# Antibody substitutions against an RNase H type-1 domain-containing protein

The target, an RNase H type-1 domain-containing protein from Spirodela intermedia: MDTTEAGQWKLNVDGASQGNPGSSGGGGILRDSTGCILFAFSNFYNIQTNTVAEAMAIRDGLFLCEEQNITNIVLESDSKVLVDMLRADSCPHWRLKNIWADIMRCRGRITTITHQFREGNQTADALAAHGVRSRRRTVFSFWQDMPLEARGAHRLERLGIPSLRIHRTPLPASPRQWRIAWRRSGVVTIGR

The starting antibody Fv, with each chain numbered sequentially: VH: EVQLQQSGAELVRPGALVKLSCKASGFTLTDYYVHWVKQRPEQGLEWIGWIDVGSGDTIYDPRFRGKASITADTSSNTAYLQLSSLTSEDAAVYYCATMSRYSFSGMTYWGQGTTLTVSA VL: DIQMTQSPSSLFASLGGKVTITCKASQDLDGILAWFQHKPGKGPRLLIHYATYLQPGIPSRFSGSGSGRDYSFSISNLEPEDIATYYCLQHDERSTFGGGTKLEIK

Backbone model:
Amino acid sequence: MDTTEAGQWKLNVDGASQGNPGSSGGGGILRDSTGCILFAFSNFYNIQTNTVAEAMAIRDGLFLCEEQNITNIVLESDSKVLVDMLRADSCPHWRLKNIWADIMRCRGRITTITHQFREGNQTADALAAHGVRSRRRTVFSFWQDMPLEARGAHRLERLGIPSLRIHRTPLPASPRQWRIAWRRSGVVTIGR
Amino acid sequence: EVQLQQSGAELVRPGALVKLSCKASGFTLTDYYVHWVKQRPEQGLEWIGWIDVGSGDTIYDPRFRGKASITADTSSNTAYLQLSSLTSEDAAVYYCATMSRYSFSGMTYWGQGTTLTVSA
Amino acid sequence: DIQMTQSPSSLFASLGGKVTITCKASQDLDGILAWFQHKPGKGPRLLIHYATYLQPGIPSRFSGSGSGRDYSFSISNLEPEDIATYYCLQHDERSTFGGGTKLEIK
């Protein structure tokens, strides 16, 4: 987890979809420079593509920041497509136009936009998966109220321990598209 | 209860102008596109265009440019289709339908249709 | 503009049977295609969205398949209330209906 300067807030977001398109959700967590949570959320988005779900998660996280009048945000996402769009201040996809317009209303609150590898975004990933399973919107004010998988990931991220990164031995040149479930946490590599 | 209620049947003269309405209840139109669809007797469905109620943006099929004007009034939660310079080719049933501004789920809710008759 | 070719234009079928309707697009739709049922005197009803996903409340005897430019819609175990005209719709920035298929049951 990269460092957050004092007075900065780190917003981690993720979208999840069971298929593309498929049953989708989003999640995110806002933490201060010490790793303490201000809020976390899970939401259900019905049938969406991956990119739309990820964009909705960004919007939902920023909307909650707006409600709490939070600025100086470091936005982190594992979606390179959306990070690149945000850095360029440009959305070439008409299907995202309205989500993008909502995100841009909050653009002035964001100081930094960072692409984060999936392994550094595990709490948001767990919250997104919870949104898909629960099929409802939930906002958490305390870390103890989060679902079990998100609590575990949050504790590891707050301690600076990368999930599933202990074994850095490259897999054989075999395809990495093989994975067990949509969820990977810690450094355990699951074979086919 | 989610519902789109369209205005009643219209009988109009050639060359006149008519404004059809589509009122939503049970949900707020600002979260939706409102589409308008035409069906002449013994014909299929023809897409006219949409309004993005949240932004005010509109798009029309080229065949309806200059013929149709789509508007919405967020305070009354109502969308409108205005048809100008009416001819017998405009006599049809007109439907309104909604699609989410944020997804690609197609046109989920439909009005009951409004019959437009143009007397020669 | 995207052209949509729906076939057949009409069908006759028996109760309890199965029918299949096809739509072909002039370009790749990326699965952004819906199927509608339309009965006289009522507004159309959305049956299937994203080519294959059943709308809530629609019986499972309705199904959709396909990708790219070629899409199919089927009704199994036909019931009398299935007498209707069926339409495919591509719906990107602009929308295009197929020509429709009138289903009659004997």

All structures and binding effects described here were predicted by computation, and none was measured.

Mutant 1. Heavy-chain D57E altered a CDR-H2 aspartate salt-bridged to target K97, and light-chain Y50R replaced a CDR-L2 ring lying against target P21 and I47. Were the binder to take on both, the predicted result would be a large loss of binding. No reliable pose emerged. Arginine may suit that nonpolar patch poorly, though the longer acid could also have contributed.

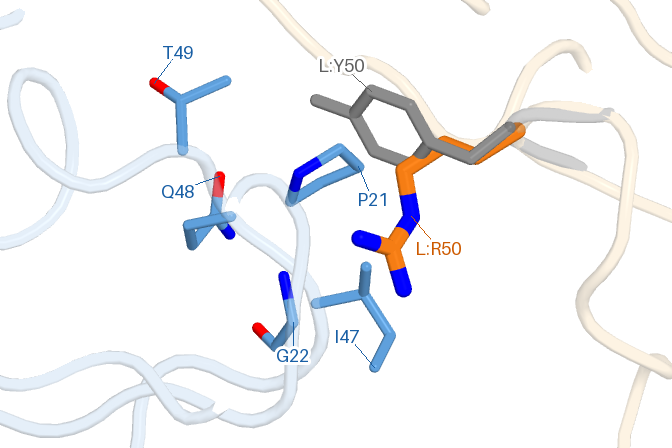
Light-chain Y50R, overlaid on the earlier pose near target P21 and I47, with the old side chain gray, the new one orange and target residues blue. These views use one predicted model apiece and draw its polar contacts as dashes; a bond that most other predictions lack is treated as absent in the text.

Mutant 2. Heavy-chain Y33F removed the hydroxyl from a CDR-H1 tyrosine that touched target W94 and hydrogen-bonded to N98. Heavy-chain F104S removed a CDR-H3 ring resting on target R95. After these substitutions, the binder was predicted to hold the target far more loosely than the baseline, the best design so far. Its placement was uncertain, perhaps because it gave up a hydrogen bond and nonpolar packing together.

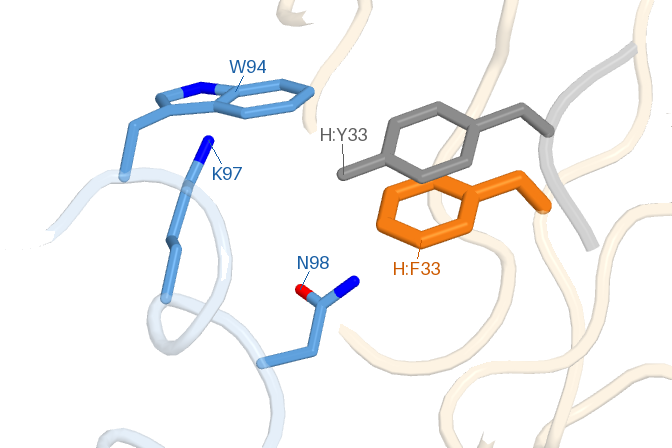
Heavy-chain Y33F beside target W94, K97 and N98.

Mutant 3. Heavy-chain Y102H and S103D changed neighbors in CDR-H3. The tyrosine had packed against target N98 and I99 and hydrogen-bonded to target D102, while the serine grazed Q48. Placed in the baseline, the pair shifted predicted binding unfavorably. Both new residues made only glancing contacts, and heavy-chain R101 lost its backbone hydrogen bond to target N98. Histidine was probably too small to stand in for tyrosine.

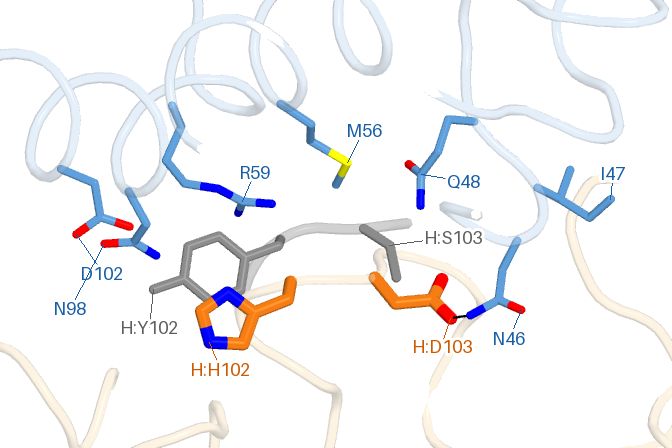
Heavy-chain Y102H and S103D near target Q48, R59, N98 and D102.

Mutant 4. Heavy-chain W50K replaced a CDR-H2 ring that met target W94. Light-chain D92T replaced a CDR-L3 aspartate that packed against and hydrogen-bonded to W94 and formed a salt bridge with target R95. The computed effect on binding was strongly negative, with no dependable pose. Adding a positive charge and removing a negative one likely suited this basic helix poorly.

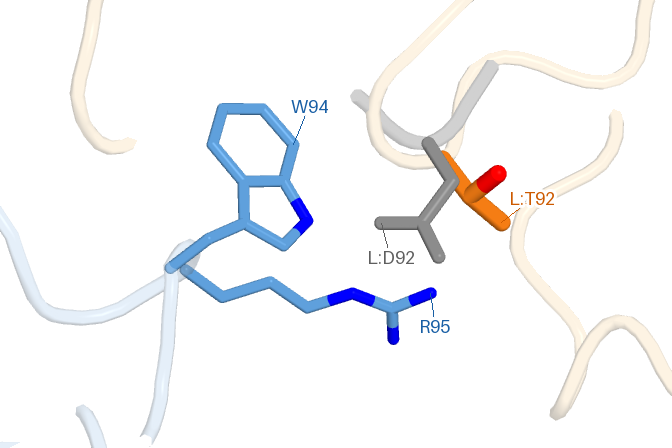
Light-chain D92T, overlaid on the earlier pose beside target W94 and R95.

Mutant 5. Heavy-chain S103K lengthened the serine that grazed target Q48, and light-chain Y50R again replaced the ring on target P21 and I47. With both, the predicted result was a large loss of binding, and the complex could not be modelled with confidence. Two such results with Y50R suggested that the ring mattered, although the substitution was never tested alone.

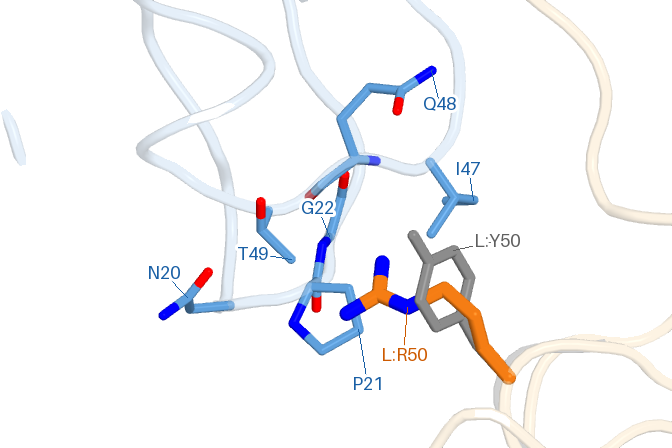
Light-chain Y50R, overlaid on the earlier pose near target P21, G22 and I47.

Mutant 6. Heavy-chain T108E changed a CDR-H3 residue with no steady target contact, and light-chain L29V shortened a CDR-L1 residue that brushed target R95. The binder was then predicted to hold on more tightly than the baseline, and both substitutions were kept. Neither new residue touched the target consistently, but light-chain Y53 gained packing against target P21. Any benefit was presumably indirect.

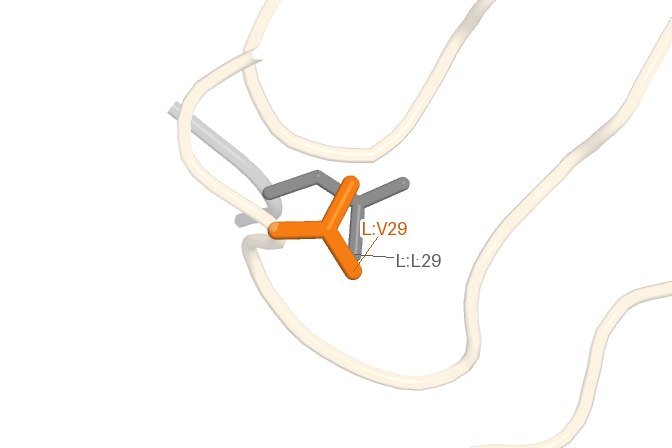
Light-chain L29V, with no target residue close enough to draw.

Mutant 7. Heavy-chain S55D changed a CDR-H2 serine at the edge of target K97, and heavy-chain F104P replaced the ring that now lay against target W94 and R95. Together they shifted predicted binding favorably and entered the baseline. D55 formed a salt bridge with K97, while P104 kept the packing and added a backbone hydrogen bond to R95. Heavy-chain S103 gained a hydrogen bond to target Q48. The new charge pair and perhaps a stiffer loop apparently outweighed two costs: light-chain D30 lost a salt bridge to R95, and heavy-chain R101 came close to the like-charged K97.

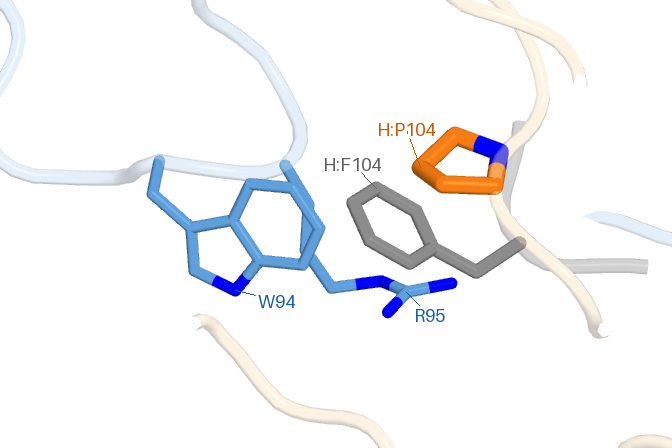
Heavy-chain F104P beside target W94 and R95.

Mutant 8. Heavy-chain G106A in CDR-H3 and light-chain S95Q in CDR-L3 changed residues without steady target contacts. The effect on predicted binding was positive, and both were carried forward. Neither made a lasting contact itself, yet heavy-chain F27 and Y32 now packed on target I190, and heavy-chain Y102 hydrogen-bonded to target R184. Some packing against target W94, R95 and I99 was lost. Alanine restricts a backbone more than glycine does, so the loop may have settled differently, but neither substitution could be credited alone.

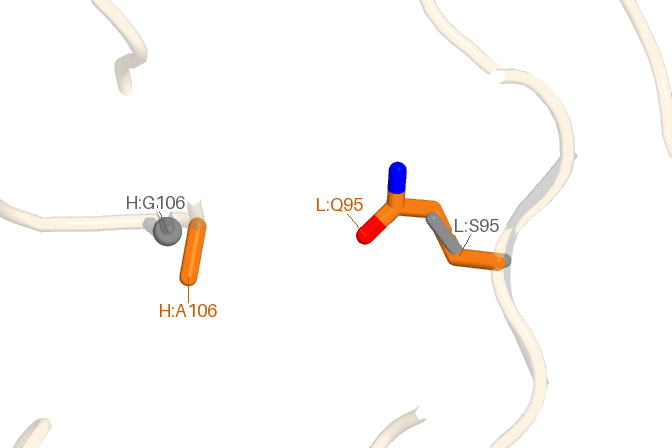
Heavy-chain G106A and light-chain S95Q, with the old binder overlaid on the new pose and no target residue close enough to draw.

Mutant 9. Heavy-chain D52A removed a CDR-H2 carboxylate that formed a salt bridge with target K97 and a hydrogen bond with N98. Heavy-chain E108H changed a residue that skimmed target T189. Adopting both gave a large predicted loss of binding. Neither new side chain held a contact, and heavy-chain F27 and Y109 left target I190. Alanine can make neither of the aspartate's polar interactions, which was the most direct explanation.

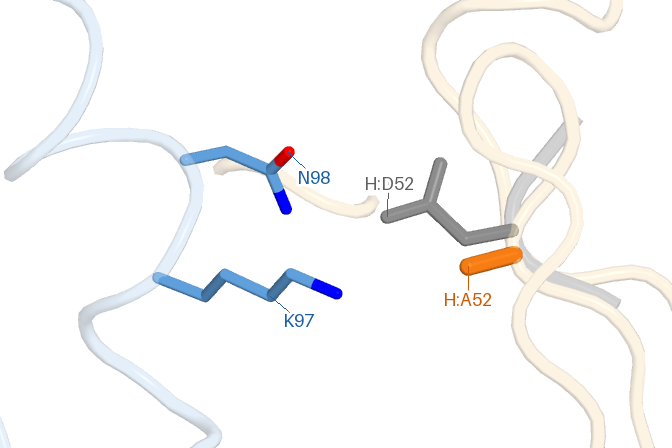
Heavy-chain D52A near target K97 and N98.

Mutant 10. Heavy-chain D55W replaced the other aspartate paired with target K97, and heavy-chain P104D replaced the proline against target W94 and R95. Afterward the binder was expected to hold on far more loosely than the baseline, and no trustworthy pose was found. Tryptophan cannot form the salt bridge, and position 104 may need a nonpolar side chain despite the nearby arginine.

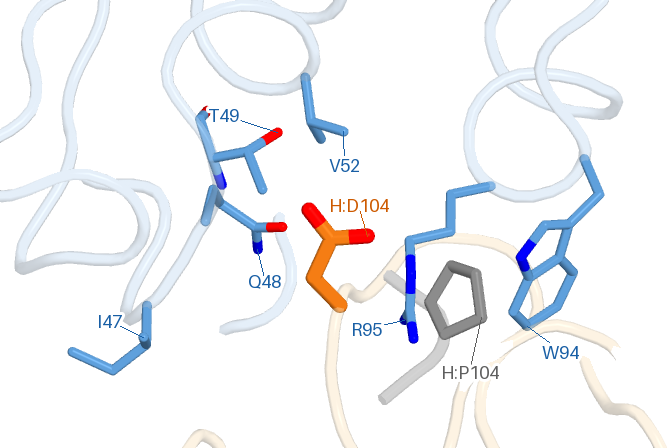
Heavy-chain P104D, overlaid on the earlier pose near target V52, W94 and R95.

Mutant 11. Heavy-chain Y109K replaced a CDR-H3 ring on target I190, and light-chain E93I changed a CDR-L3 residue against target W94. In the baseline, these shifted computed binding unfavorably. I93 still packed on W94, but K109 found no steady partner. Heavy-chain F27 and Y32 also left I190, and heavy-chain Y102 lost its hydrogen bond to target R184. The rings around I190 may therefore support one another.

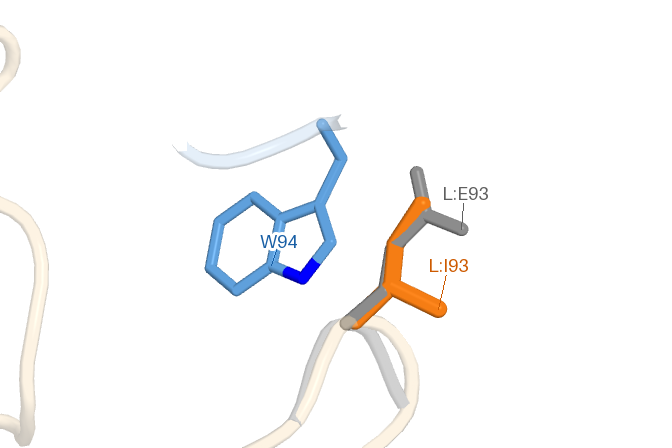
Light-chain E93I beside target W94.

Mutant 12. Heavy-chain Y33Q changed a tyrosine that by now only brushed target W94, K97 and N98, and heavy-chain S105R enlarged a CDR-H3 serine just touching target R95. The predicted effect on binding was strongly negative, and the pose was unresolved. Such light contacts explained little, though a new arginine might have crowded and repelled R95.

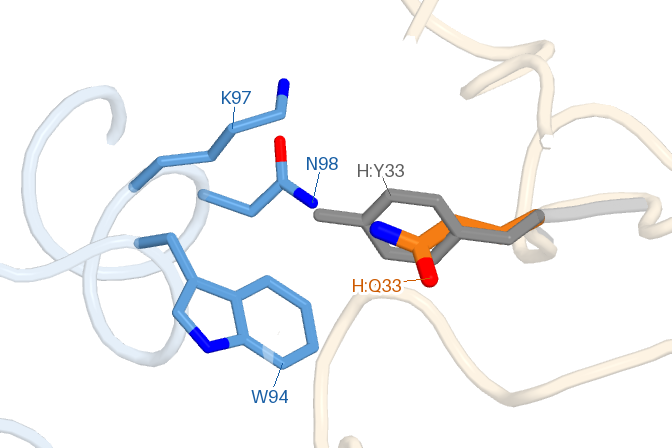
Heavy-chain Y33Q near target W94, K97 and N98.

Mutant 13. Heavy-chain Y32H changed a CDR-H1 ring on target I190. Heavy-chain Y102I replaced the tyrosine that packed against target N98 and R184 and hydrogen-bonded to the latter. With these, the modelled result was a loss of binding. I102 packed against target R59, N98 and I99 but had no hydroxyl to offer R184. H32 lost contact, and heavy-chain F27 and Y109 left I190 too. Tyrosine's reach probably helped at both positions.

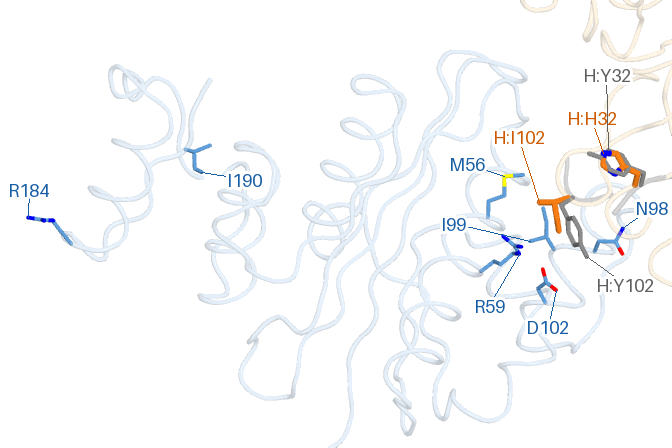
Heavy-chain Y102I and Y32H near target R59, N98, I99, R184 and I190.

Mutant 14. Heavy-chain P104F and E108T restored two starting residues, replacing the proline on target W94 and R95 and the glutamate near target T189. The binder was then predicted to hold on far more loosely than the baseline. F104 packed only on R95, without the backbone hydrogen bond. Heavy-chain Y33 regained packing on W94 and light-chain D92 its salt bridge to R95, but heavy-chain F27 and Y32 left target I190, and the hydrogen bond to target R184 disappeared. Proline may have shaped the loop for those contacts, though position 108 could also have mattered.

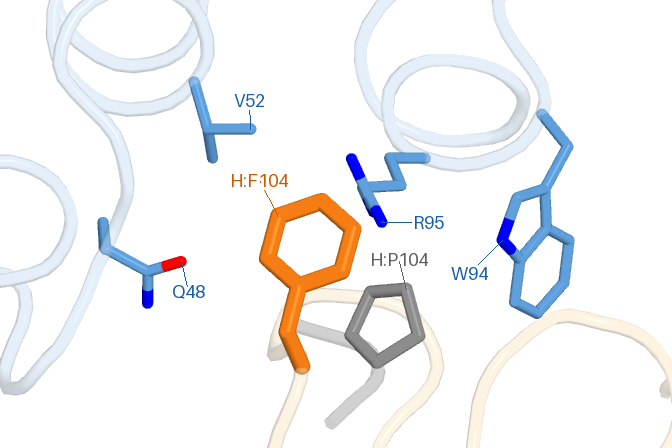
Heavy-chain P104F near target Q48, V52, W94 and R95.

The best design was mutant 8, carrying heavy-chain S55D, F104P, G106A and T108E with light-chain L29V and S95Q. It was predicted to bind far better than the start, with a confidently modelled interface.

Its sequence: VH: EVQLQQSGAELVRPGALVKLSCKASGFTLTDYYVHWVKQRPEQGLEWIGWIDVGDGDTIYDPRFRGKASITADTSSNTAYLQLSSLTSEDAAVYYCATMSRYSPSAMEYWGQGTTLTVSA VL: DIQMTQSPSSLFASLGGKVTITCKASQDVDGILAWFQHKPGKGPRLLIHYATYLQPGIPSRFSGSGSGRDYSFSISNLEPEDIATYYCLQHDERQTFGGGTKLEIK

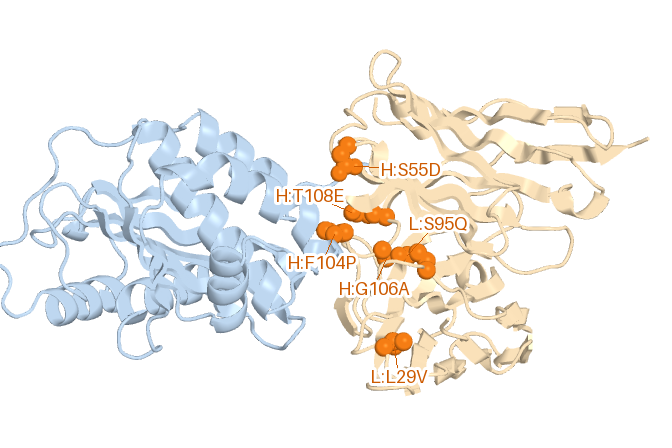
The final complex, with the target pale blue, the binder pale orange and side chains that differ from the start as orange spheres.

The predictions favored a binder centered on the target helix bearing W94, R95, K97 and N98. That meant aspartates at heavy-chain 52 and 55 for K97, heavy-chain R101 hydrogen-bonding to N98, proline at heavy-chain 104 against W94 and R95, and light-chain D92 hydrogen-bonding to W94. Around this core they favored aromatic rings: light-chain Y50 and Y53 on target P21 and I47, heavy-chain F27, Y32 and Y109 on target I190, and heavy-chain Y102 reaching target R184. Because substitutions came in pairs, each preference is an inference. The changes to avoid appeared to be removing the acids facing K97, trading interface rings for charged or smaller side chains, and adding positive charge beside the basic helix.